# Side-chain substitutions in a minibinder against antitoxin HicB

The target is the antitoxin HicB from Nocardiaceae.

Target sequence: MKVTAHAVRIGEWWTVDVPEVDGLFIPAKRLDQIPAMVADAAALLTEVAADQVEVTLDYDLGDPAVLRNIAEAKQRSAEAQRAVEKASRLSRALVRDLRARGLSVRDVATILEISHQRVAQLDKEHTTT

Starting binder sequence: DKDLIPLSFPVFMPFGGKGYLWRVRLYRSGRVEIEFIKVTGEDPNVSEEEFKEAVEDLKDYLYASRDFFSKKLEKFLQ

All structures and binding outcomes here are computed predictions, not measurements.

## 1. Positions 12 and 13

The first mutant has glutamate in place of binder Phe12 and glycine in place of Met13. Phe12 makes a backbone hydrogen bond with target Phe25 and rests against Ile26, Ala41 and Leu44, while Met13 touches target Pro27.

Predicted affinity falls sharply, and no reliable bound arrangement emerges. A charge probably suits this hydrophobic patch poorly, though glycine may also loosen the binder's first strand.

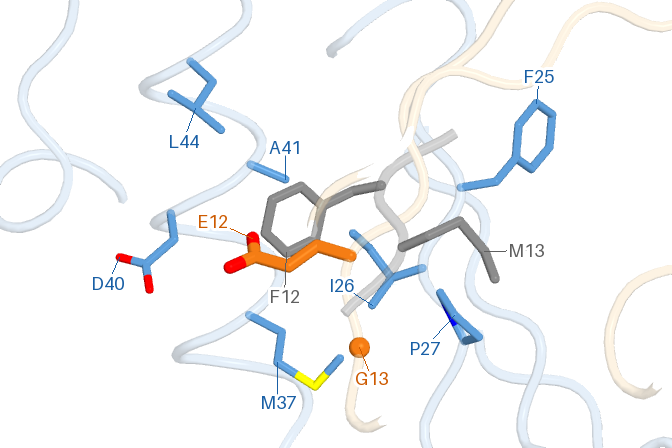
Glutamate and glycine replace binder Phe12 and Met13 (old side chains gray, new orange) near target Phe25, Ile26, Pro27 and Leu44 (blue). Each close-up shows one of several predicted models, with close polar atoms joined by dashes; the description keeps to bonds found in a majority of the models.

## 2. Position 23

Asparagine goes in place of binder Arg23, which forms a salt bridge with target Asp22. Predicted binding is reduced. Asn23 finds no lasting partner, probably because it is too short and lacks the charge to engage the aspartate.

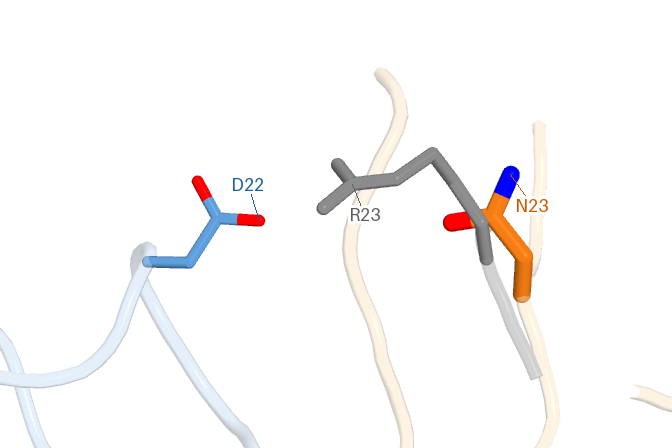
Asparagine replaces binder Arg23 near target Asp22.

## 3. Position 21

This mutant carries lysine in place of binder Leu21, a second-strand residue lying against target Leu44 and Leu45. Predicted affinity drops steeply, leaving no dependable model of the complex. The target's leucines likely offer nothing to compensate a partly buried charge.

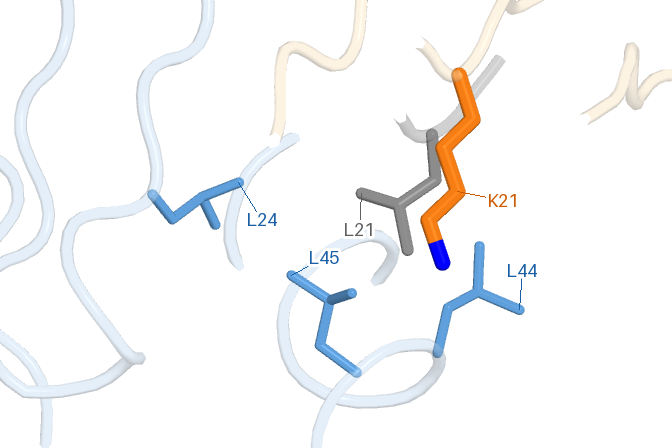
Lysine replaces binder Leu21 near target Leu24, Leu44 and Leu45.

## 4. Position 12

Tryptophan stands in place of binder Phe12, against target Ile26, Ala41 and Leu44. Predicted binding is essentially unchanged. Trp12 keeps those contacts and the backbone bond to target Phe25, so the site appears to accept a larger aromatic ring without rewarding it. The starting sequence remains the working design.

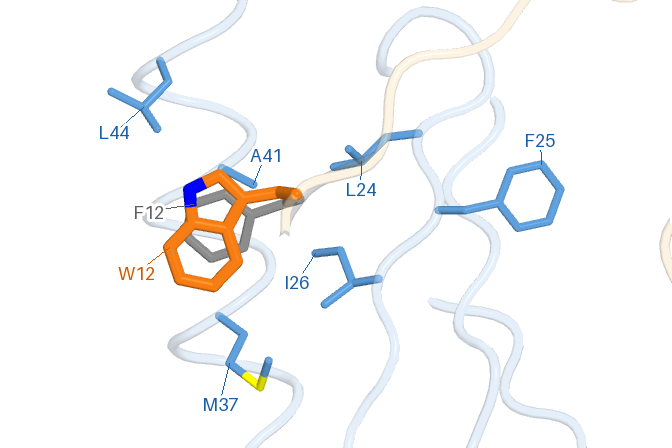
Tryptophan replaces binder Phe12 near target Ile26, Ala41 and Leu44.

## 5. Position 11

Next comes tyrosine in place of binder Val11, which touches target Phe25. Predicted binding is greatly reduced, and the binder's placement becomes uncertain. Both neighbours of Val11 hydrogen-bond to the target's backbone, so a bulky ring between them may disrupt the strand pairing.

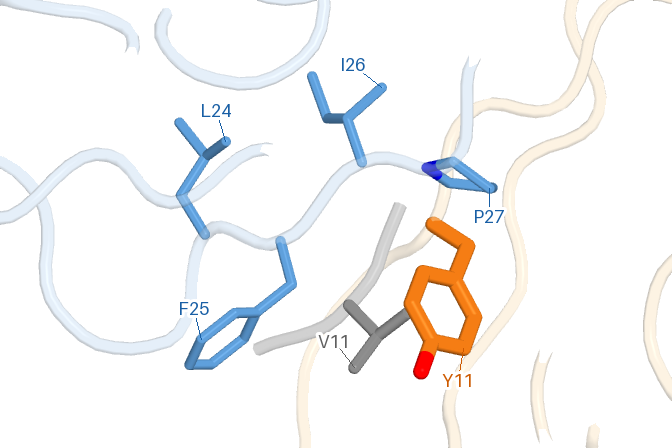
Tyrosine replaces binder Val11 near target Phe25 and Pro27.

## 6. Position 40

Valine goes in place of binder Thr40, which meets target Leu44 from the third strand. Predicted affinity holds steady, and threonine stays. The similarly shaped valine touches the same leucine, suggesting that the hydroxyl matters little.

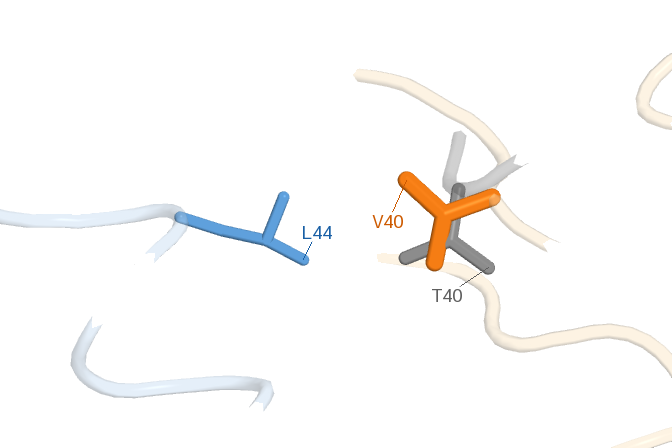
Valine replaces binder Thr40 near target Leu44.

## 7. Position 72

The binder's helix receives glutamate in place of Lys72, which forms a salt bridge with target Asp17 and leans on Phe25. Predicted binding is about the same, and lysine is retained. Glu72 has no persistent target contact, so this salt bridge appears dispensable.

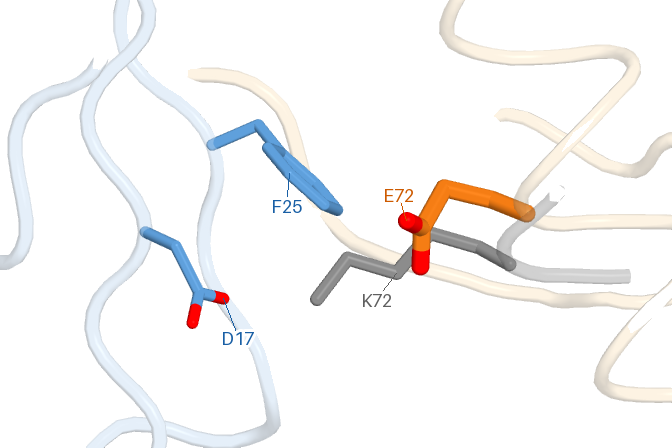
Glutamate replaces binder Lys72 near target Asp17 and Phe25.

## 8. Positions 23 and 61

This mutant combines serine in place of binder Arg23, the partner of target Asp22, with arginine in place of binder Tyr61, which touches target Pro27.

Predicted affinity falls. Ser23 loses the salt bridge, and Arg61 lies against target Trp13 instead of Pro27. The missing bridge echoes mutant 2, but either substitution could contribute.

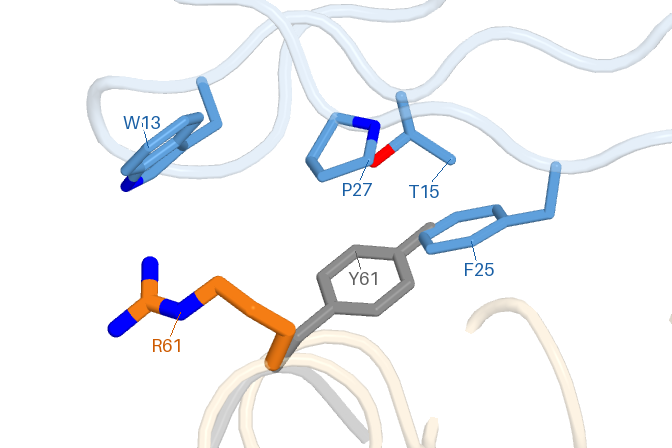
Arginine replaces binder Tyr61 near target Trp13 and Pro27.

## 9. Position 61

Here phenylalanine sits in place of binder Tyr61, the helix residue against target Pro27. Predicted affinity rises, and this mutant becomes the working design. Phe61 keeps that contact and adds target Thr15. Removing the hydroxyl plausibly lets the ring settle against the target's strands without burying a polar group.

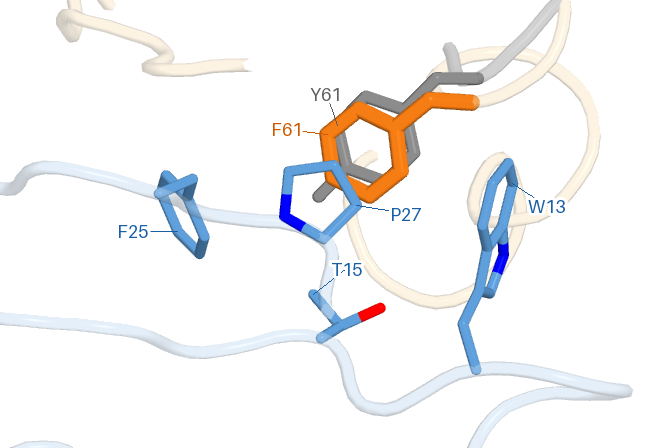
Phenylalanine replaces binder Tyr61 near target Trp13, Thr15 and Pro27.

## 10. Position 40

Leucine goes in place of binder Thr40, which only grazes target Leu44 in the working design. Predicted binding is reduced, even though Leu40 reaches both target Asp40 and Leu44. Since valine is tolerated, the strand may prefer a small, beta-branched residue, or leucine may crowd the charged aspartate.

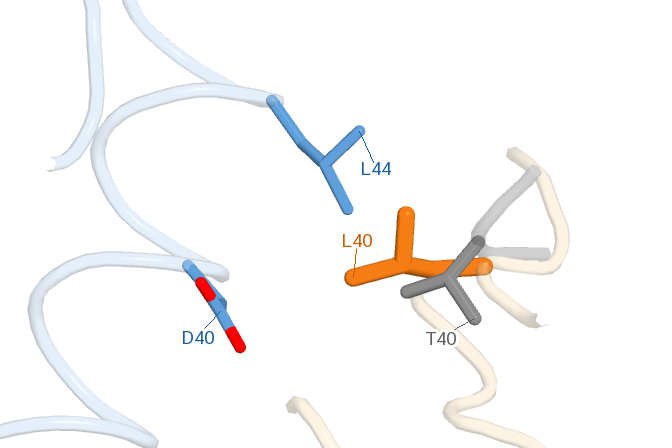
Leucine replaces binder Thr40 near target Asp40 and Leu44.

## 11. Positions 13 and 59

The binder takes glutamine in place of Met13, which touches target Pro27, and glutamate in place of Lys59, a helix residue with no lasting target contact.

Predicted binding is improved, and both substitutions join the working design. Gln13 still touches target Pro27, as binder Pro14 now does, while Glu59 has no steady partner on the target. These small shifts do not clearly explain the gain, and neither substitution can be credited alone.

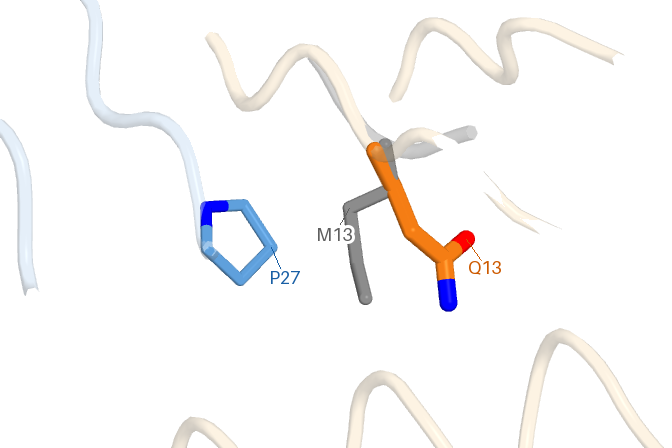
Glutamine replaces binder Met13 near target Pro27.

## 12. Position 60

This mutant has proline in place of binder Asp60, which brushes target Trp13. Predicted affinity falls. Pro60 sits against that tryptophan, but binder Gln13 loses target Pro27. Proline lacks the amide hydrogen used in helical hydrogen bonds, so it may distort the binder's helix.

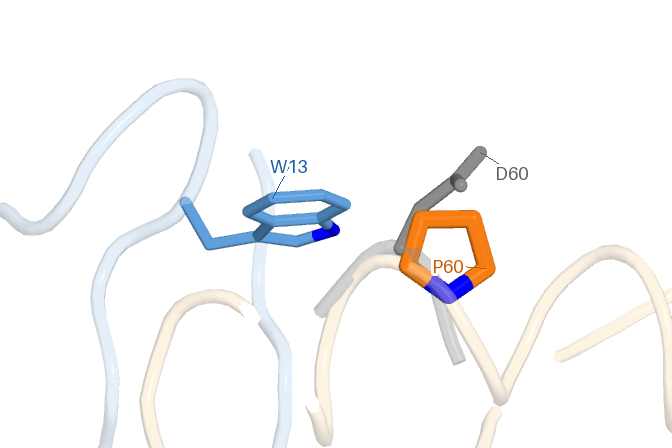
Proline replaces binder Asp60 near target Trp13.

## 13. Positions 12 and 68

Asparagine goes in place of binder Phe12, and histidine in place of Phe68. The former ring covers target Ile26, Ala41 and Leu44, the latter target Ile10, Thr15 and Phe25.

A large fall in predicted affinity follows. Asn12 keeps only target Ala41 and loses its backbone bond, while His68 keeps target Ile10 and hydrogen-bonds to Asp17. Lost hydrophobic packing at either site, or both, is the likely cause.

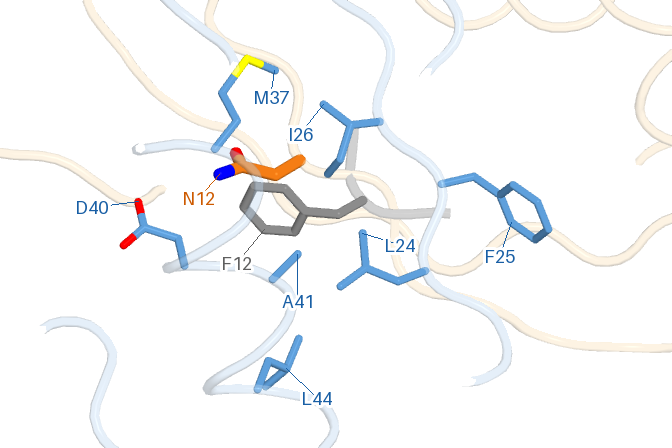
Asparagine replaces binder Phe12 near target Ile26, Ala41 and Leu44.

## 14. Positions 10 and 14

Leucines stand in place of binder Pro10 and Pro14. Pro10 touches target Asp22, Gly23, Leu24 and Leu45 and bonds to the Phe25 backbone; Pro14 touches target Pro27 and Met37.

Predicted binding is about unchanged, so the prolines stay. Leu10, which has an amide hydrogen, adds a backbone bond to target Gly23, while Leu14 keeps only target Met37. Gains and losses may cancel.

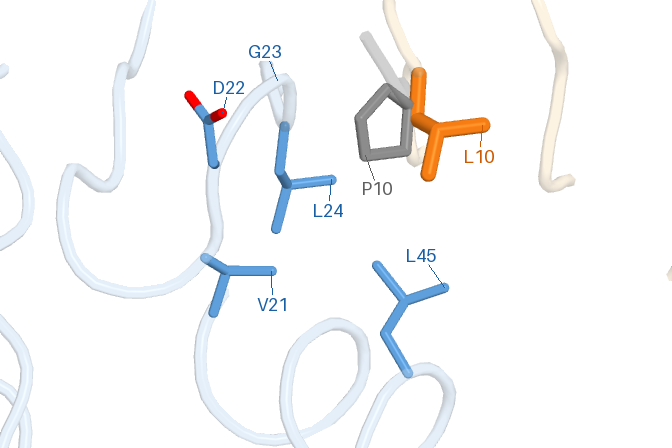
Leucine replaces binder Pro10 near target Gly23, Leu24 and Leu45.

## 15. Position 61

Leucine goes in place of binder Phe61, which now contacts target Trp13, Thr15 and Pro27. Predicted affinity falls a long way. Leu61 loses target Thr15, and binder Gln13 parts from target Pro27. Hydrophobicity alone seems insufficient here, and a flat ring probably fills the surface better.

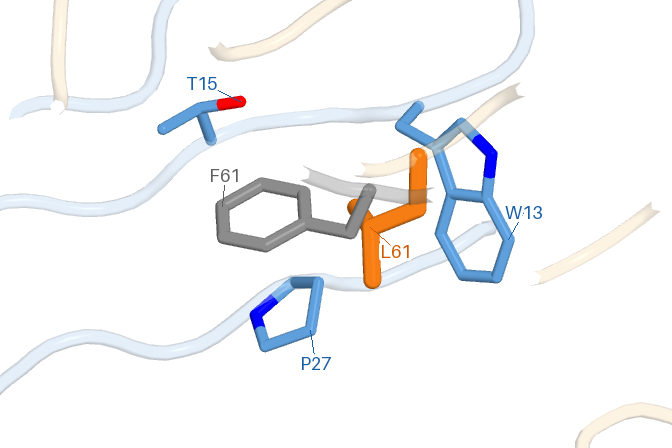
Leucine replaces binder Phe61 near target Trp13, Thr15 and Pro27.

## 16. Positions 10 and 61

This mutant pairs leucine in place of binder Pro10, which lies along target Asp22 to Phe25 and Leu45, with tryptophan in place of binder Phe61, which covers target Trp13, Thr15 and Pro27.

Predicted affinity stays level, and neither is kept. Leu10 again bonds to target Gly23, and Trp61 adds target Phe25 and a hydrogen bond to Thr15. Binder Arg23 loses its salt bridge, however, which may offset these additions.

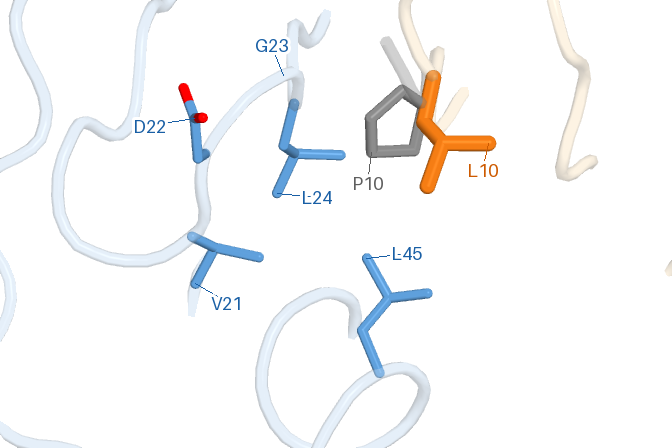
Leucine replaces binder Pro10 near target Asp22, Gly23 and Leu24.

## 17. Position 65

Methionine comes in place of binder Ser65, which hydrogen-bonds to target Thr15. Predicted binding is severely reduced. Met65 touches target Ile10 and Thr15, but the hydrogen bond disappears and binder Phe68 loses contact with that threonine. The longer side chain may wedge the helix away from the target.

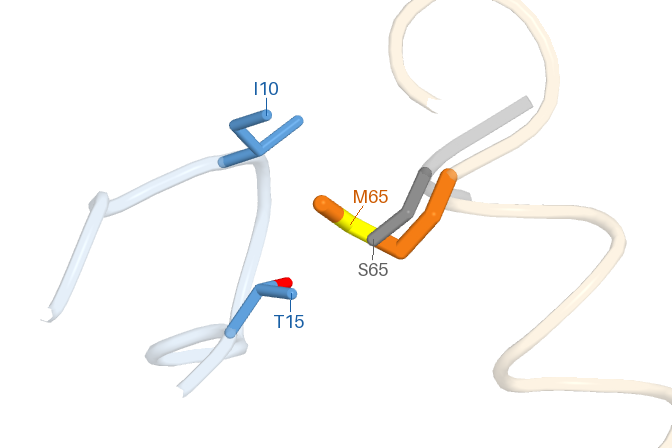
Methionine replaces binder Ser65 near target Ile10 and Thr15.

## 18. Positions 12 and 72

Serine goes in place of binder Phe12, which rests on target Ile26, Ala41 and Leu44, and tyrosine in place of binder Lys72, which meets target Asp17 and Phe25.

Predicted affinity plunges. Ser12 only skims the target, Tyr72 retains just target Phe25, and binder Arg23 loses its salt bridge. Because position 72 tolerates glutamate, losing the ring at 12 is the likelier cause, though it is not isolated here.

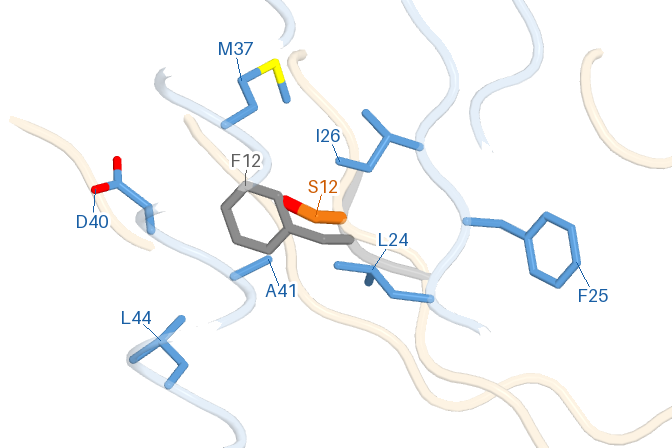
Serine replaces binder Phe12 near target Phe25, Ile26 and Ala41.

## 19. Position 21

Valine stands in place of binder Leu21, which now touches target Leu45. Predicted binding shows little change, and leucine stays. Val21 makes only glancing contact with target Leu44 and Leu45. Set beside the lysine mutant, this suggests that nonpolar character matters more here than close packing.

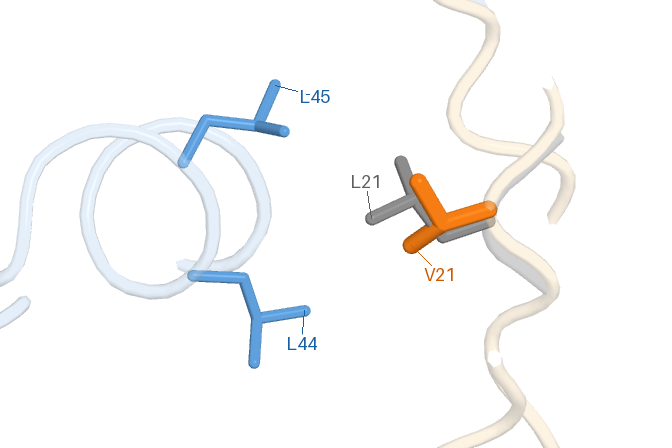
Valine replaces binder Leu21 near target Leu44 and Leu45.

## The resulting design

The best design overall has glutamine in place of Met13, glutamate in place of Lys59 and phenylalanine in place of Tyr61. Its predicted binding is far better than that of the starting sequence, and its interface is modelled with confidence.

Final binder sequence: DKDLIPLSFPVFQPFGGKGYLWRVRLYRSGRVEIEFIKVTGEDPNVSEEEFKEAVEDLEDFLYASRDFFSKKLEKFLQ

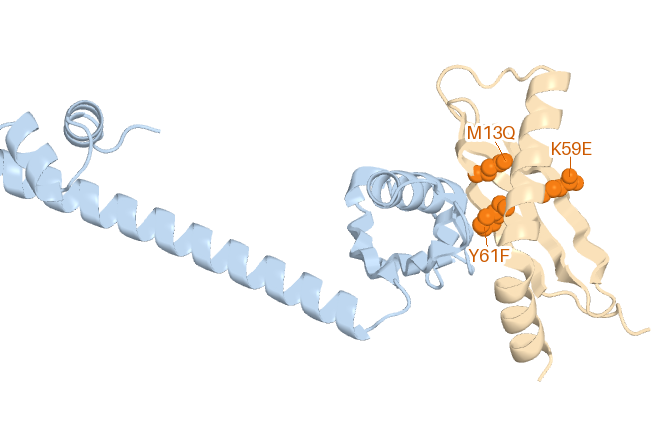
The final complex shows the target in pale blue and the binder in pale orange, with side chains that differ from the start as orange spheres.

## What HicB wants from a binder

The predictions favor a binder strand that pairs with the backbone of target Phe25 through positions 10 and 12. Position 11 suits a compact valine, and position 12 a phenylalanine or tryptophan against target Ile26, Ala41 and Leu44. On the binder's other strands, they favor a nonpolar residue at 21, threonine or valine at 40, and arginine at 23 to meet target Asp22.

On the binder's helix, the favored choices are phenylalanine at 61 against target Trp13, Thr15 and Pro27, a small serine at 65 and probably phenylalanine at 68. The salt bridge from binder Lys72 seems optional, and Gln13 and Glu59 are supported only as a pair.

The predictions argue against charged or small polar residues at binder position 12, lysine at 21, leucine at 61, proline at 60, and extra bulk at 11, 40 or 65. Added contacts alone do not ensure higher predicted affinity: the side chain also has to suit the space and the backbone that carries it.